# A nanobody against a Bacillales acetyltransferase

The starting design was a 117-residue nanobody modelled mainly against the β-strands of its target, an acetyltransferase from Bacillales.

Target: MQIKKGTNKFYVGEDENNFLAQMTYVPSGEGMIIIDHTEVSDELRGQHVGKDLVEAGVTYARENNLKIVPLCPFAKSVFDKTPEYEDVLKN

Starting design: EVQLVESGGGLVQPGGSLTLSCAASGFTISTNTLAWYRQAPGKKRELVAFITVDGDTYYMDSVKGRFTISRDNAKNSVYLQMNSLRAEDTAVYYCAANDRITGETSWGQGTLVTVSS

Here is the predicted structure of the unmutated complex.
Amino acid sequence: MQIKKGTNKFYVGEDENNFLAQMTYVPSGEGMIIIDHTEVSDELRGQHVGKDLVEAGVTYARENNLKIVPLCPFAKSVFDKTPEYEDVLKN
Amino acid sequence: EVQLVESGGGLVQPGGSLTLSCAASGFTISTNTLAWYRQAPGKKRELVAFITVDGDTYYMDSVKGRFTISRDNAKNSVYLQMNSLRAEDTAVYYCAANDRITGETSWGQGTLVTVSS
């Protein structure tokens, strides 16, 4: 499944407004984005799409010198389990 | 048409409290992440508090424990309870909404809070 970038999101599907999975974020100033929501349709369950979405967000943050607040519980869980993402983690 | 209208600002003494309200019209806030920002004279606008559609909250360090953001989807409104106010909290406060489906961001025009020293 190819992860695409949309307006303040990463998603899977042909259309950013009608997607099978997404992870949304909000640019919140001071070089910070807040990951506020993640959703994955039942069709994609068990394919690690949620983790891939978070990884895309981390790559984006690294490329743009941003820090991430993983406020959504799923994103927080991924960050808690992935020490390699600590370089972009905002406290 | 989409509007966010803040209210509740004013002059308050240090240590006092204010409640800011932000009412949305032209859309429902139920699909929106909501936030309060502030801008003090000569400073950049900064995030104060943030609440997701699921109720998860985030606060800037300087207001943590003093300010509480809440949402009332039935009244199409977001609130900021500000307690133990300090002179450095003086700013224009803006509410903002970010739509989780469209990615659109809506801003209010702001309400002034002045904390006299």

Residues are numbered sequentially along each chain, not by an antibody scheme. The binder's CDR2 covered a hydrophobic patch of target residues Val26, Met32, Ile34, Val69 and Leu71. CDR1 hydrogen-bonded to the target's Asp36, and the CDR3 backbone to its Gln22 and Lys9. All structures and binding changes described here were predicted by computer, and none was measured.

## Step 1: serine in place of Thr28 and Thr33

Both mutations lay in CDR1. Thr28 had no stable target contact, while Thr33 rested against the target's Asp36 and hydrogen-bonded to it. The variant was predicted to bind much more tightly and became the parent sequence. Ser33 kept both interactions and Ser28 made none, so the contacts did not explain the gain.

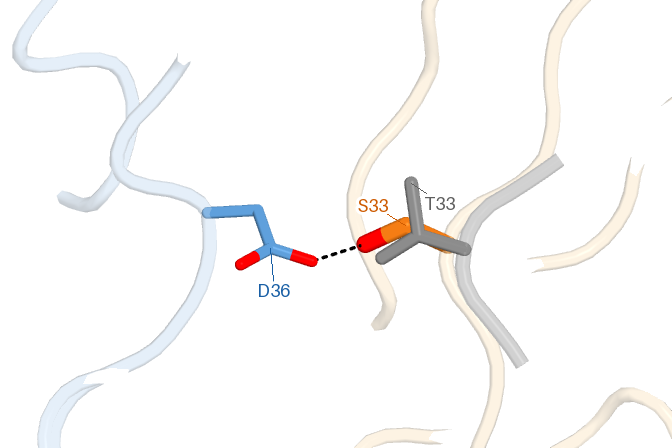
Serine (orange) in place of Thr33 (gray), beside target Asp36 (blue). In every panel, a dashed line is a polar contact in that particular model; the text goes by what most predictions agree on, which may be fewer bonds.

## Step 2: valine in place of Phe50, aspartate in place of Tyr58

In CDR2, Phe50 touched the target's Val26, Ile34, Asp36 and Leu71, and Tyr58 its Met32, Val69 and Leu71. Predicted binding was greatly reduced. Val50 reached only Ile34, and Asp58 only Leu71. Replacing two rings with a small side chain and a charged one probably left the hydrophobic patch poorly covered.

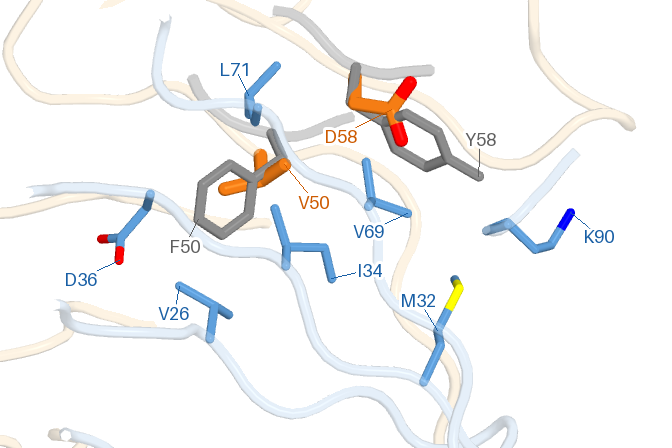
Valine and aspartate in place of Phe50 and Tyr58, near target Val26, Ile34 and Leu71.

## Step 3: arginine in place of Tyr58, histidine in place of Ile101

Tyr58 lay on the hydrophobic patch, while Ile101 in CDR3 touched the target's Asn17 and Phe19. The pair came out behind in the prediction. Arg58 hydrogen-bonded to the backbone of target Asn91, but lost Met32 and approached the positive Lys90. His101 kept only a backbone bond to target Lys9. Charge repulsion, lost packing or both may have been responsible.

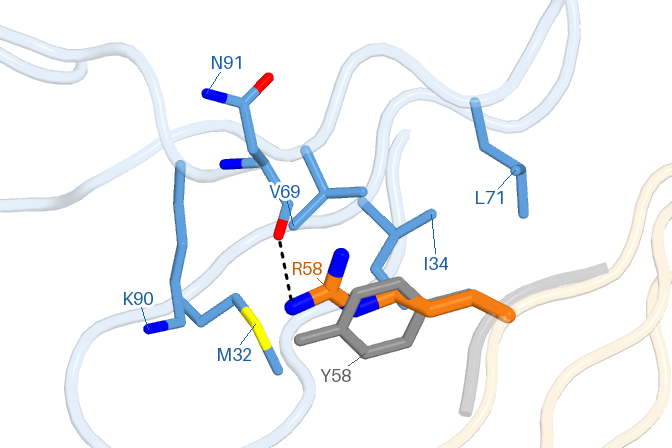
Arginine in place of Tyr58, near target Val69, Leu71, Lys90 and Asn91.

## Step 4: threonine in place of Tyr58 and Ile101, serine in place of Arg100

Tyr58 and Ile101 supplied the packing just described, and Arg100 in CDR3 hydrogen-bonded to the target's Gln22 and His37. The variant was predicted to bind far more weakly. It could not be placed reliably, so its contacts were unknown. Three small polar side chains may simply have buried too little surface.

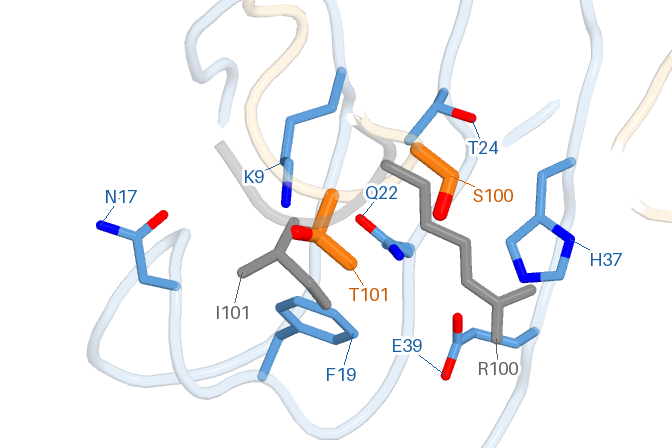
Serine and threonine in place of Arg100 and Ile101, overlaid on the parent's pose near target Phe19, Gln22 and His37.

## Step 5: tryptophan in place of Thr52, tyrosine in place of Asn98, asparagine in place of Thr102

Thr52 in CDR2 sat against the target's Asp36 and Leu71. In CDR3, Asn98 touched target Val26, and Thr102 grazed target Thr7 and Asn17. This combination fell far behind in the prediction, and no dependable binding arrangement emerged. The two larger rings may have crowded the interface.

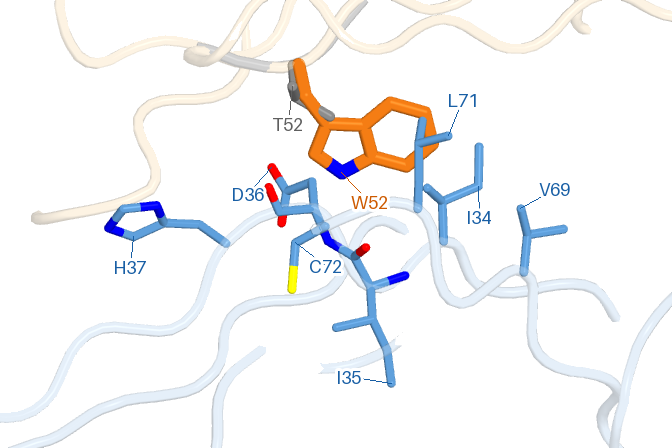
Tryptophan in place of Thr52, overlaid on the parent's pose near target Asp36 and Leu71.

## Step 6: leucine in place of Tyr58, serine in place of Asp99

Tyr58 contacted the target's Met32, Val69 and Leu71, whereas Asp99 in CDR3 had no regular partner. Predicted binding was improved, and both mutations were carried forward. Leu58 exchanged Met32 for target Ile34, and Ser99 stayed out of contact. The binder's Arg100 also moved a hydrogen bond from target His37 to Thr24. Leucine may have fitted the patch better, though its effect could not be separated from losing the aspartate.

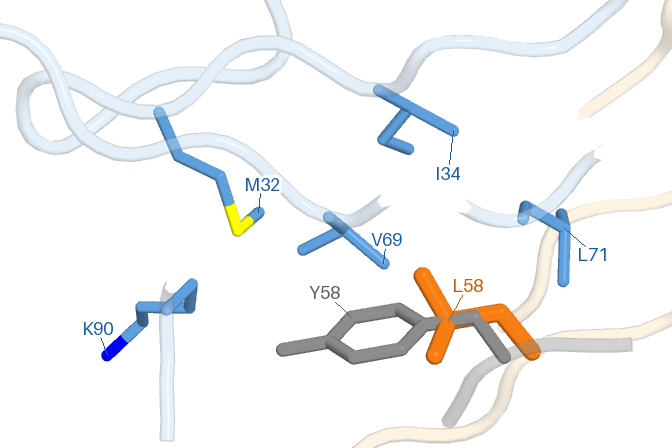
Leucine in place of Tyr58, near target Met32, Ile34, Val69 and Leu71.

## Step 7: isoleucine in place of Phe50, tryptophan in place of Leu58, leucine in place of Arg100

Phe50 and Leu58 shared the hydrophobic patch, while Arg100 lay along the target's Thr24 and His37 and formed a salt bridge with its Asp36. The variant was predicted to bind more weakly. Trp58 added target Met32, but Ile50 kept only target Val26, and Leu100 gave up the salt bridge. Reduced coverage at position 50 was a plausible cause.

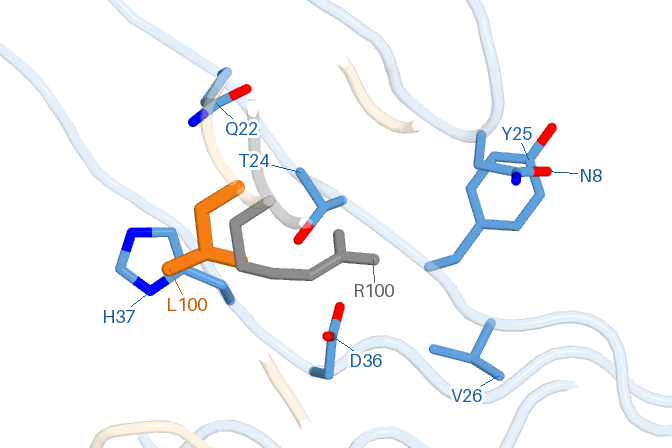
Leucine in place of Arg100, near target Thr24, Asp36 and His37.

## Step 8: serine in place of Asn32, isoleucine in place of Arg100

Asn32 in CDR1 made no lasting contact, while Arg100 bonded to the target's Gln22, Thr24 and Asp36. Predicted binding was essentially unchanged, and the parent sequence stayed. Ile100 retained the backbone bond to Gln22 and contact with target His37, suggesting that arginine's charge was dispensable.

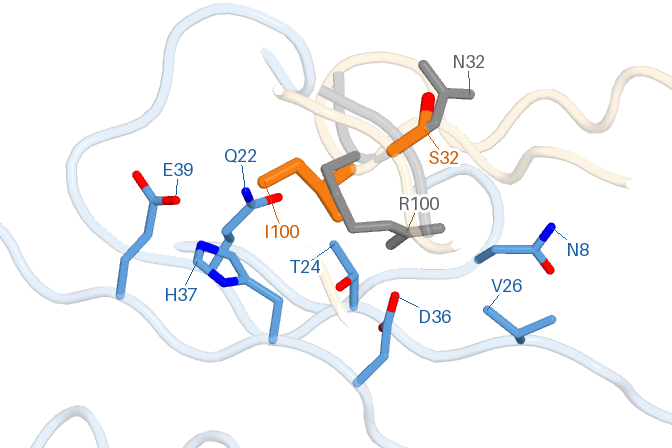
Isoleucine and serine in place of Arg100 and Asn32, with target Gln22, Asp36 and His37.

## Step 9: serine in place of Asp56, tyrosine in place of Arg100

Asp56 in CDR2 leaned on the target's Leu71 and Pro73, and Arg100 on its Thr24, Asp36 and His37. The pair came out about level in the prediction and was not kept. Ser56 lost Pro73, which the binder's Asp54 picked up, perhaps compensating. Tyr100 still covered Thr24 and His37.

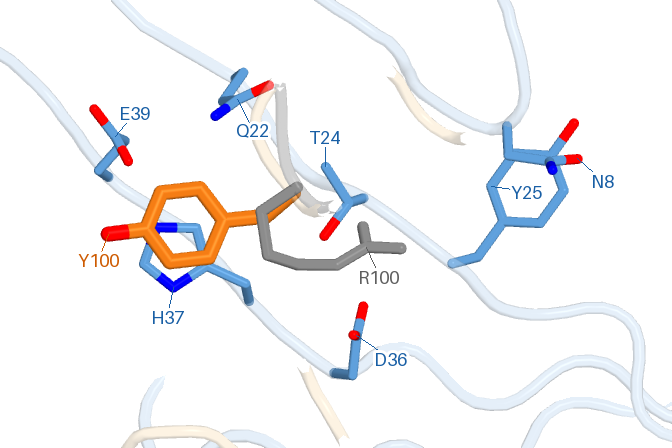
Tyrosine in place of Arg100, near target Gln22, Thr24 and His37.

## Step 10: proline in place of Val53, tyrosine in place of Arg100, glutamine in place of Gly103

Val53 in CDR2 touched target His37, as did Arg100, and the backbone of Gly103 in CDR3 bonded to target Asn8. Predicted binding stayed about the same, leaving the parent sequence in place. On the target, Pro53 only brushed Asp36, Tyr100 lay against Thr24 and His37, and Gln103 met Thr7 and Lys9. The new packing may have offset lost backbone bonds to Asn8 and Lys9.

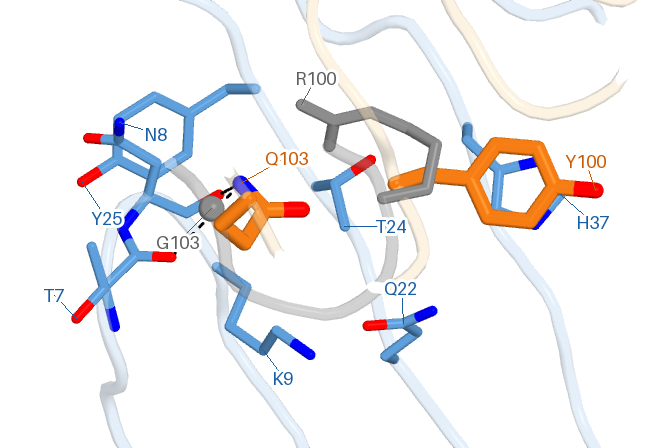
Tyrosine and glutamine in place of Arg100 and Gly103, near target Thr7, Lys9, Thr24 and His37.

## Step 11: glutamate in place of Phe50, asparagine in place of Thr52

Both original residues touched the target's Asp36 and Leu71, with Phe50 also reaching Val26 and Ile34. The variant was predicted to bind much more weakly. Asn52 hydrogen-bonded to the Asp36 backbone, but Glu50 lost Val26 and brought its negative charge close to Asp36. A carboxylate was probably ill suited to a greasy site bordered by another acid.

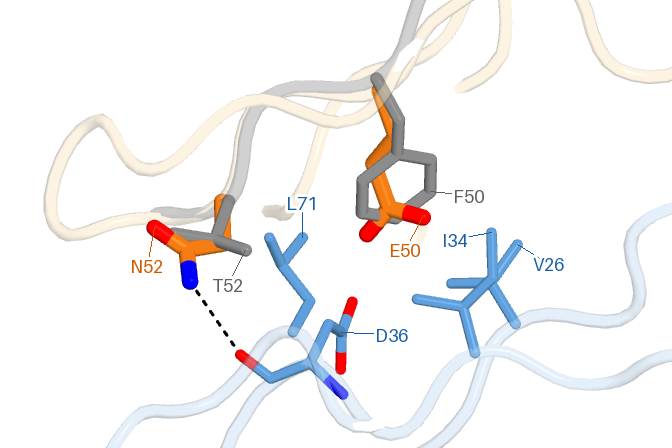
Glutamate and asparagine in place of Phe50 and Thr52, near target Val26, Ile34, Asp36 and Leu71.

## Step 12: methionine in place of Phe50, isoleucine in place of Asp54

Phe50 spanned the hydrophobic patch and target Asp36, while Asp54 in CDR2 scarcely reached target His37. Predicted binding was reduced. Met50 kept the hydrophobic partners but lost Asp36, and Ile54 met target Pro73. A flexible chain may have filled the site less well than a flat ring, although that mutation was not tested alone.

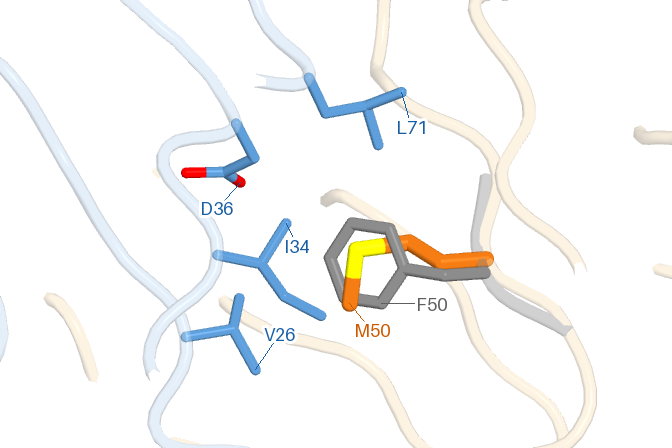
Methionine in place of Phe50, near target Val26, Ile34, Asp36 and Leu71.

## Step 13: asparagine in place of Val53, tryptophan in place of Thr102

Val53 rested on the target's His37, and Thr102 lightly touched its Thr7 and Asn17. The prediction put this variant far behind. Asn53 held no stable contact, Trp102 lay against Asn17, and the binder's Arg100 lost its backbone bond to target Gln22. The bulky tryptophan may have displaced CDR3.

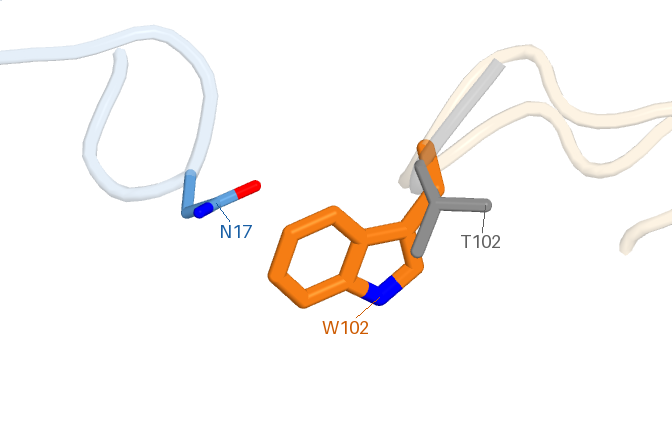
Tryptophan in place of Thr102, beside target Asn17.

## Step 14: threonine in place of Ser33, phenylalanine in place of Asp56, alanine in place of Gly103

Ser33 hydrogen-bonded to the target's Asp36, Asp56 touched its Leu71 and Pro73, and Gly103 bonded to its Asn8. Predicted binding was sharply reduced. Thr33 and Phe56 kept those partners, while Ala103 traded the Asn8 bond for contact with target Thr7. That bond had also gone in step 10 without a net penalty, so the contacts offered no clear explanation. Partly undoing step 1 may have mattered.

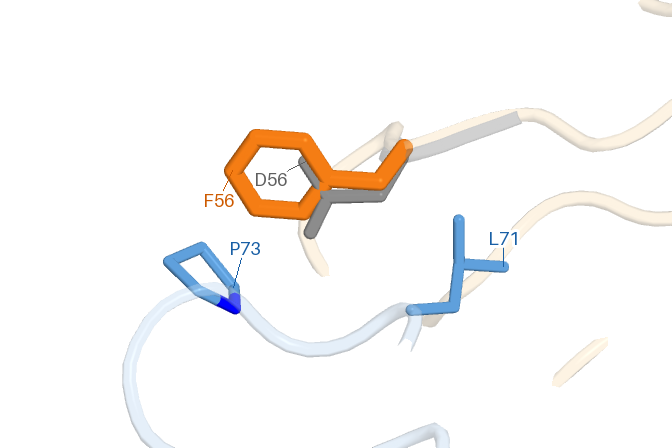
Phenylalanine in place of Asp56, beside target Leu71 and Pro73.

## Step 15: leucine in place of Asp54, glutamine in place of Arg100

Asp54 grazed target His37, while Arg100 engaged that residue along with Gln22, Thr24 and Asp36. The variant was predicted to bind about as tightly as the parent sequence and was not adopted. Leu54 found no steady partner. Gln100 kept the backbone bond to Gln22 and hydrogen-bonded to His37, again suggesting a tolerant position.

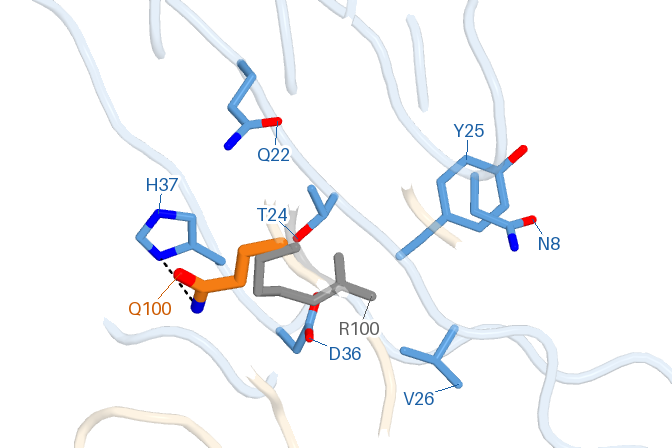
Glutamine in place of Arg100, near target Gln22, Thr24 and His37.

## Step 16: glycine in place of Asp54, isoleucine in place of Arg100, glutamine in place of Glu104

Asp54 lay just within reach of target His37, Arg100 formed its salt bridge with target Asp36, and Glu104 in CDR3 had no consistent contact. The variant came out ahead in the prediction and became the parent sequence. Gly54 had no steady partner, Ile100 kept target Gln22 and His37, and Gln104 brushed target Thr7. Since isoleucine had brought no gain in step 8, removing two acids near an acidic target, or freeing the CDR2 backbone with glycine, may have helped.

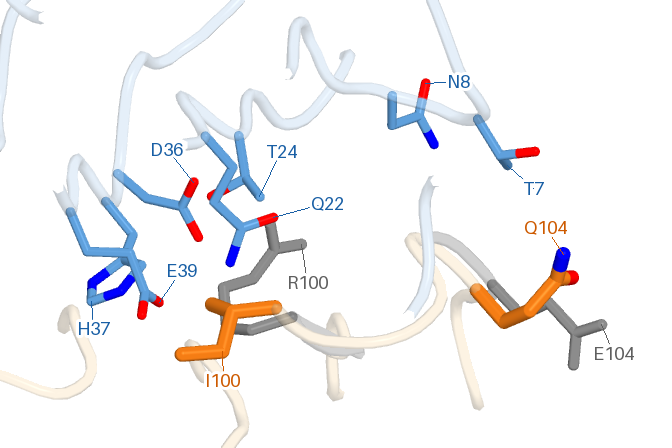
Isoleucine and glutamine in place of Arg100 and Glu104, near target Thr7, Gln22 and His37.

## Step 17: tyrosine in place of Leu58, glutamine in place of Asn98

Leu58 sat on the target's Ile34, Val69 and Leu71, and Asn98 on its Val26. The pair was predicted to bind far more weakly, and its position on the target was uncertain. Tyr58 had been accommodated in earlier designs, so suspicion fell on lengthening residue 98, as in step 5, though neither step isolated it.

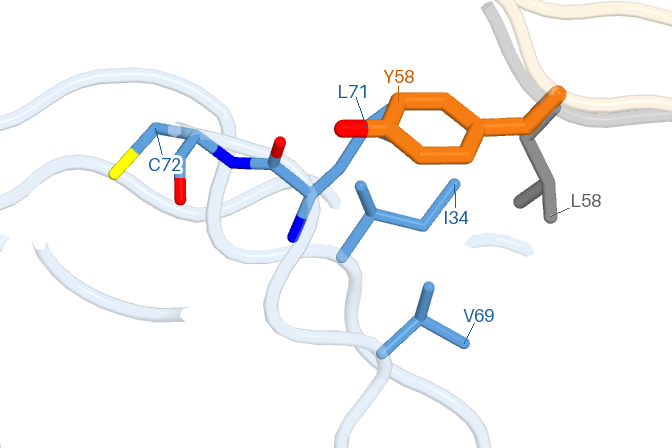
Tyrosine in place of Leu58, overlaid on the parent's pose near target Ile34, Val69 and Leu71.

## The resulting design

The best design came from step 16 and was predicted to bind much more tightly than the starting one, with a confidently modelled interface. It carried Ser28, Ser33, Gly54, Leu58, Ser99, Ile100 and Gln104.

Final design: EVQLVESGGGLVQPGGSLTLSCAASGFSISTNSLAWYRQAPGKKRELVAFITVGGDTLYMDSVKGRFTISRDNAKNSVYLQMNSLRAEDTAVYYCAANSIITGQTSWGQGTLVTVSS

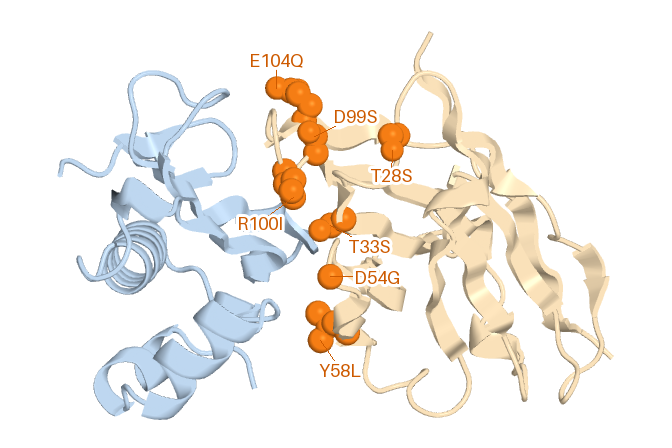
The final complex, with the target pale blue, the binder pale orange and the mutated side chains as orange spheres.

## What this target wants from a binder

The predictions favored hydrophobic cover for the target's Val26, Ile34, Val69 and Leu71, best supplied by the binder's Phe50 and Leu58. Every variant lacking Phe50 fell behind, though each carried other mutations. Around this core they favored compact binder residues: Ser33 and Thr52 at target Asp36, and Asn98 at target Val26. At the edges, the binder's Asp56 touched target Leu71 and Pro73, and framework Lys44 formed a salt bridge with target Glu30.

CDR3 appeared to hold largely through its backbone, with Ile100, Ile101 and Gly103 bonding to the target's Gln22, Lys9 and Asn8, respectively. Binder position 100 accepted arginine, isoleucine, tyrosine or glutamine, all large enough to reach target His37. Removing acids with little or no contact, at binder positions 54, 99 and 104, accompanied predicted gains.

The predictions disfavored combinations that put a charge at binder position 50 or 58, enlarged 52 or 98, placed tryptophan at 102, or shrank 58, 100 and 101 together to small polar residues.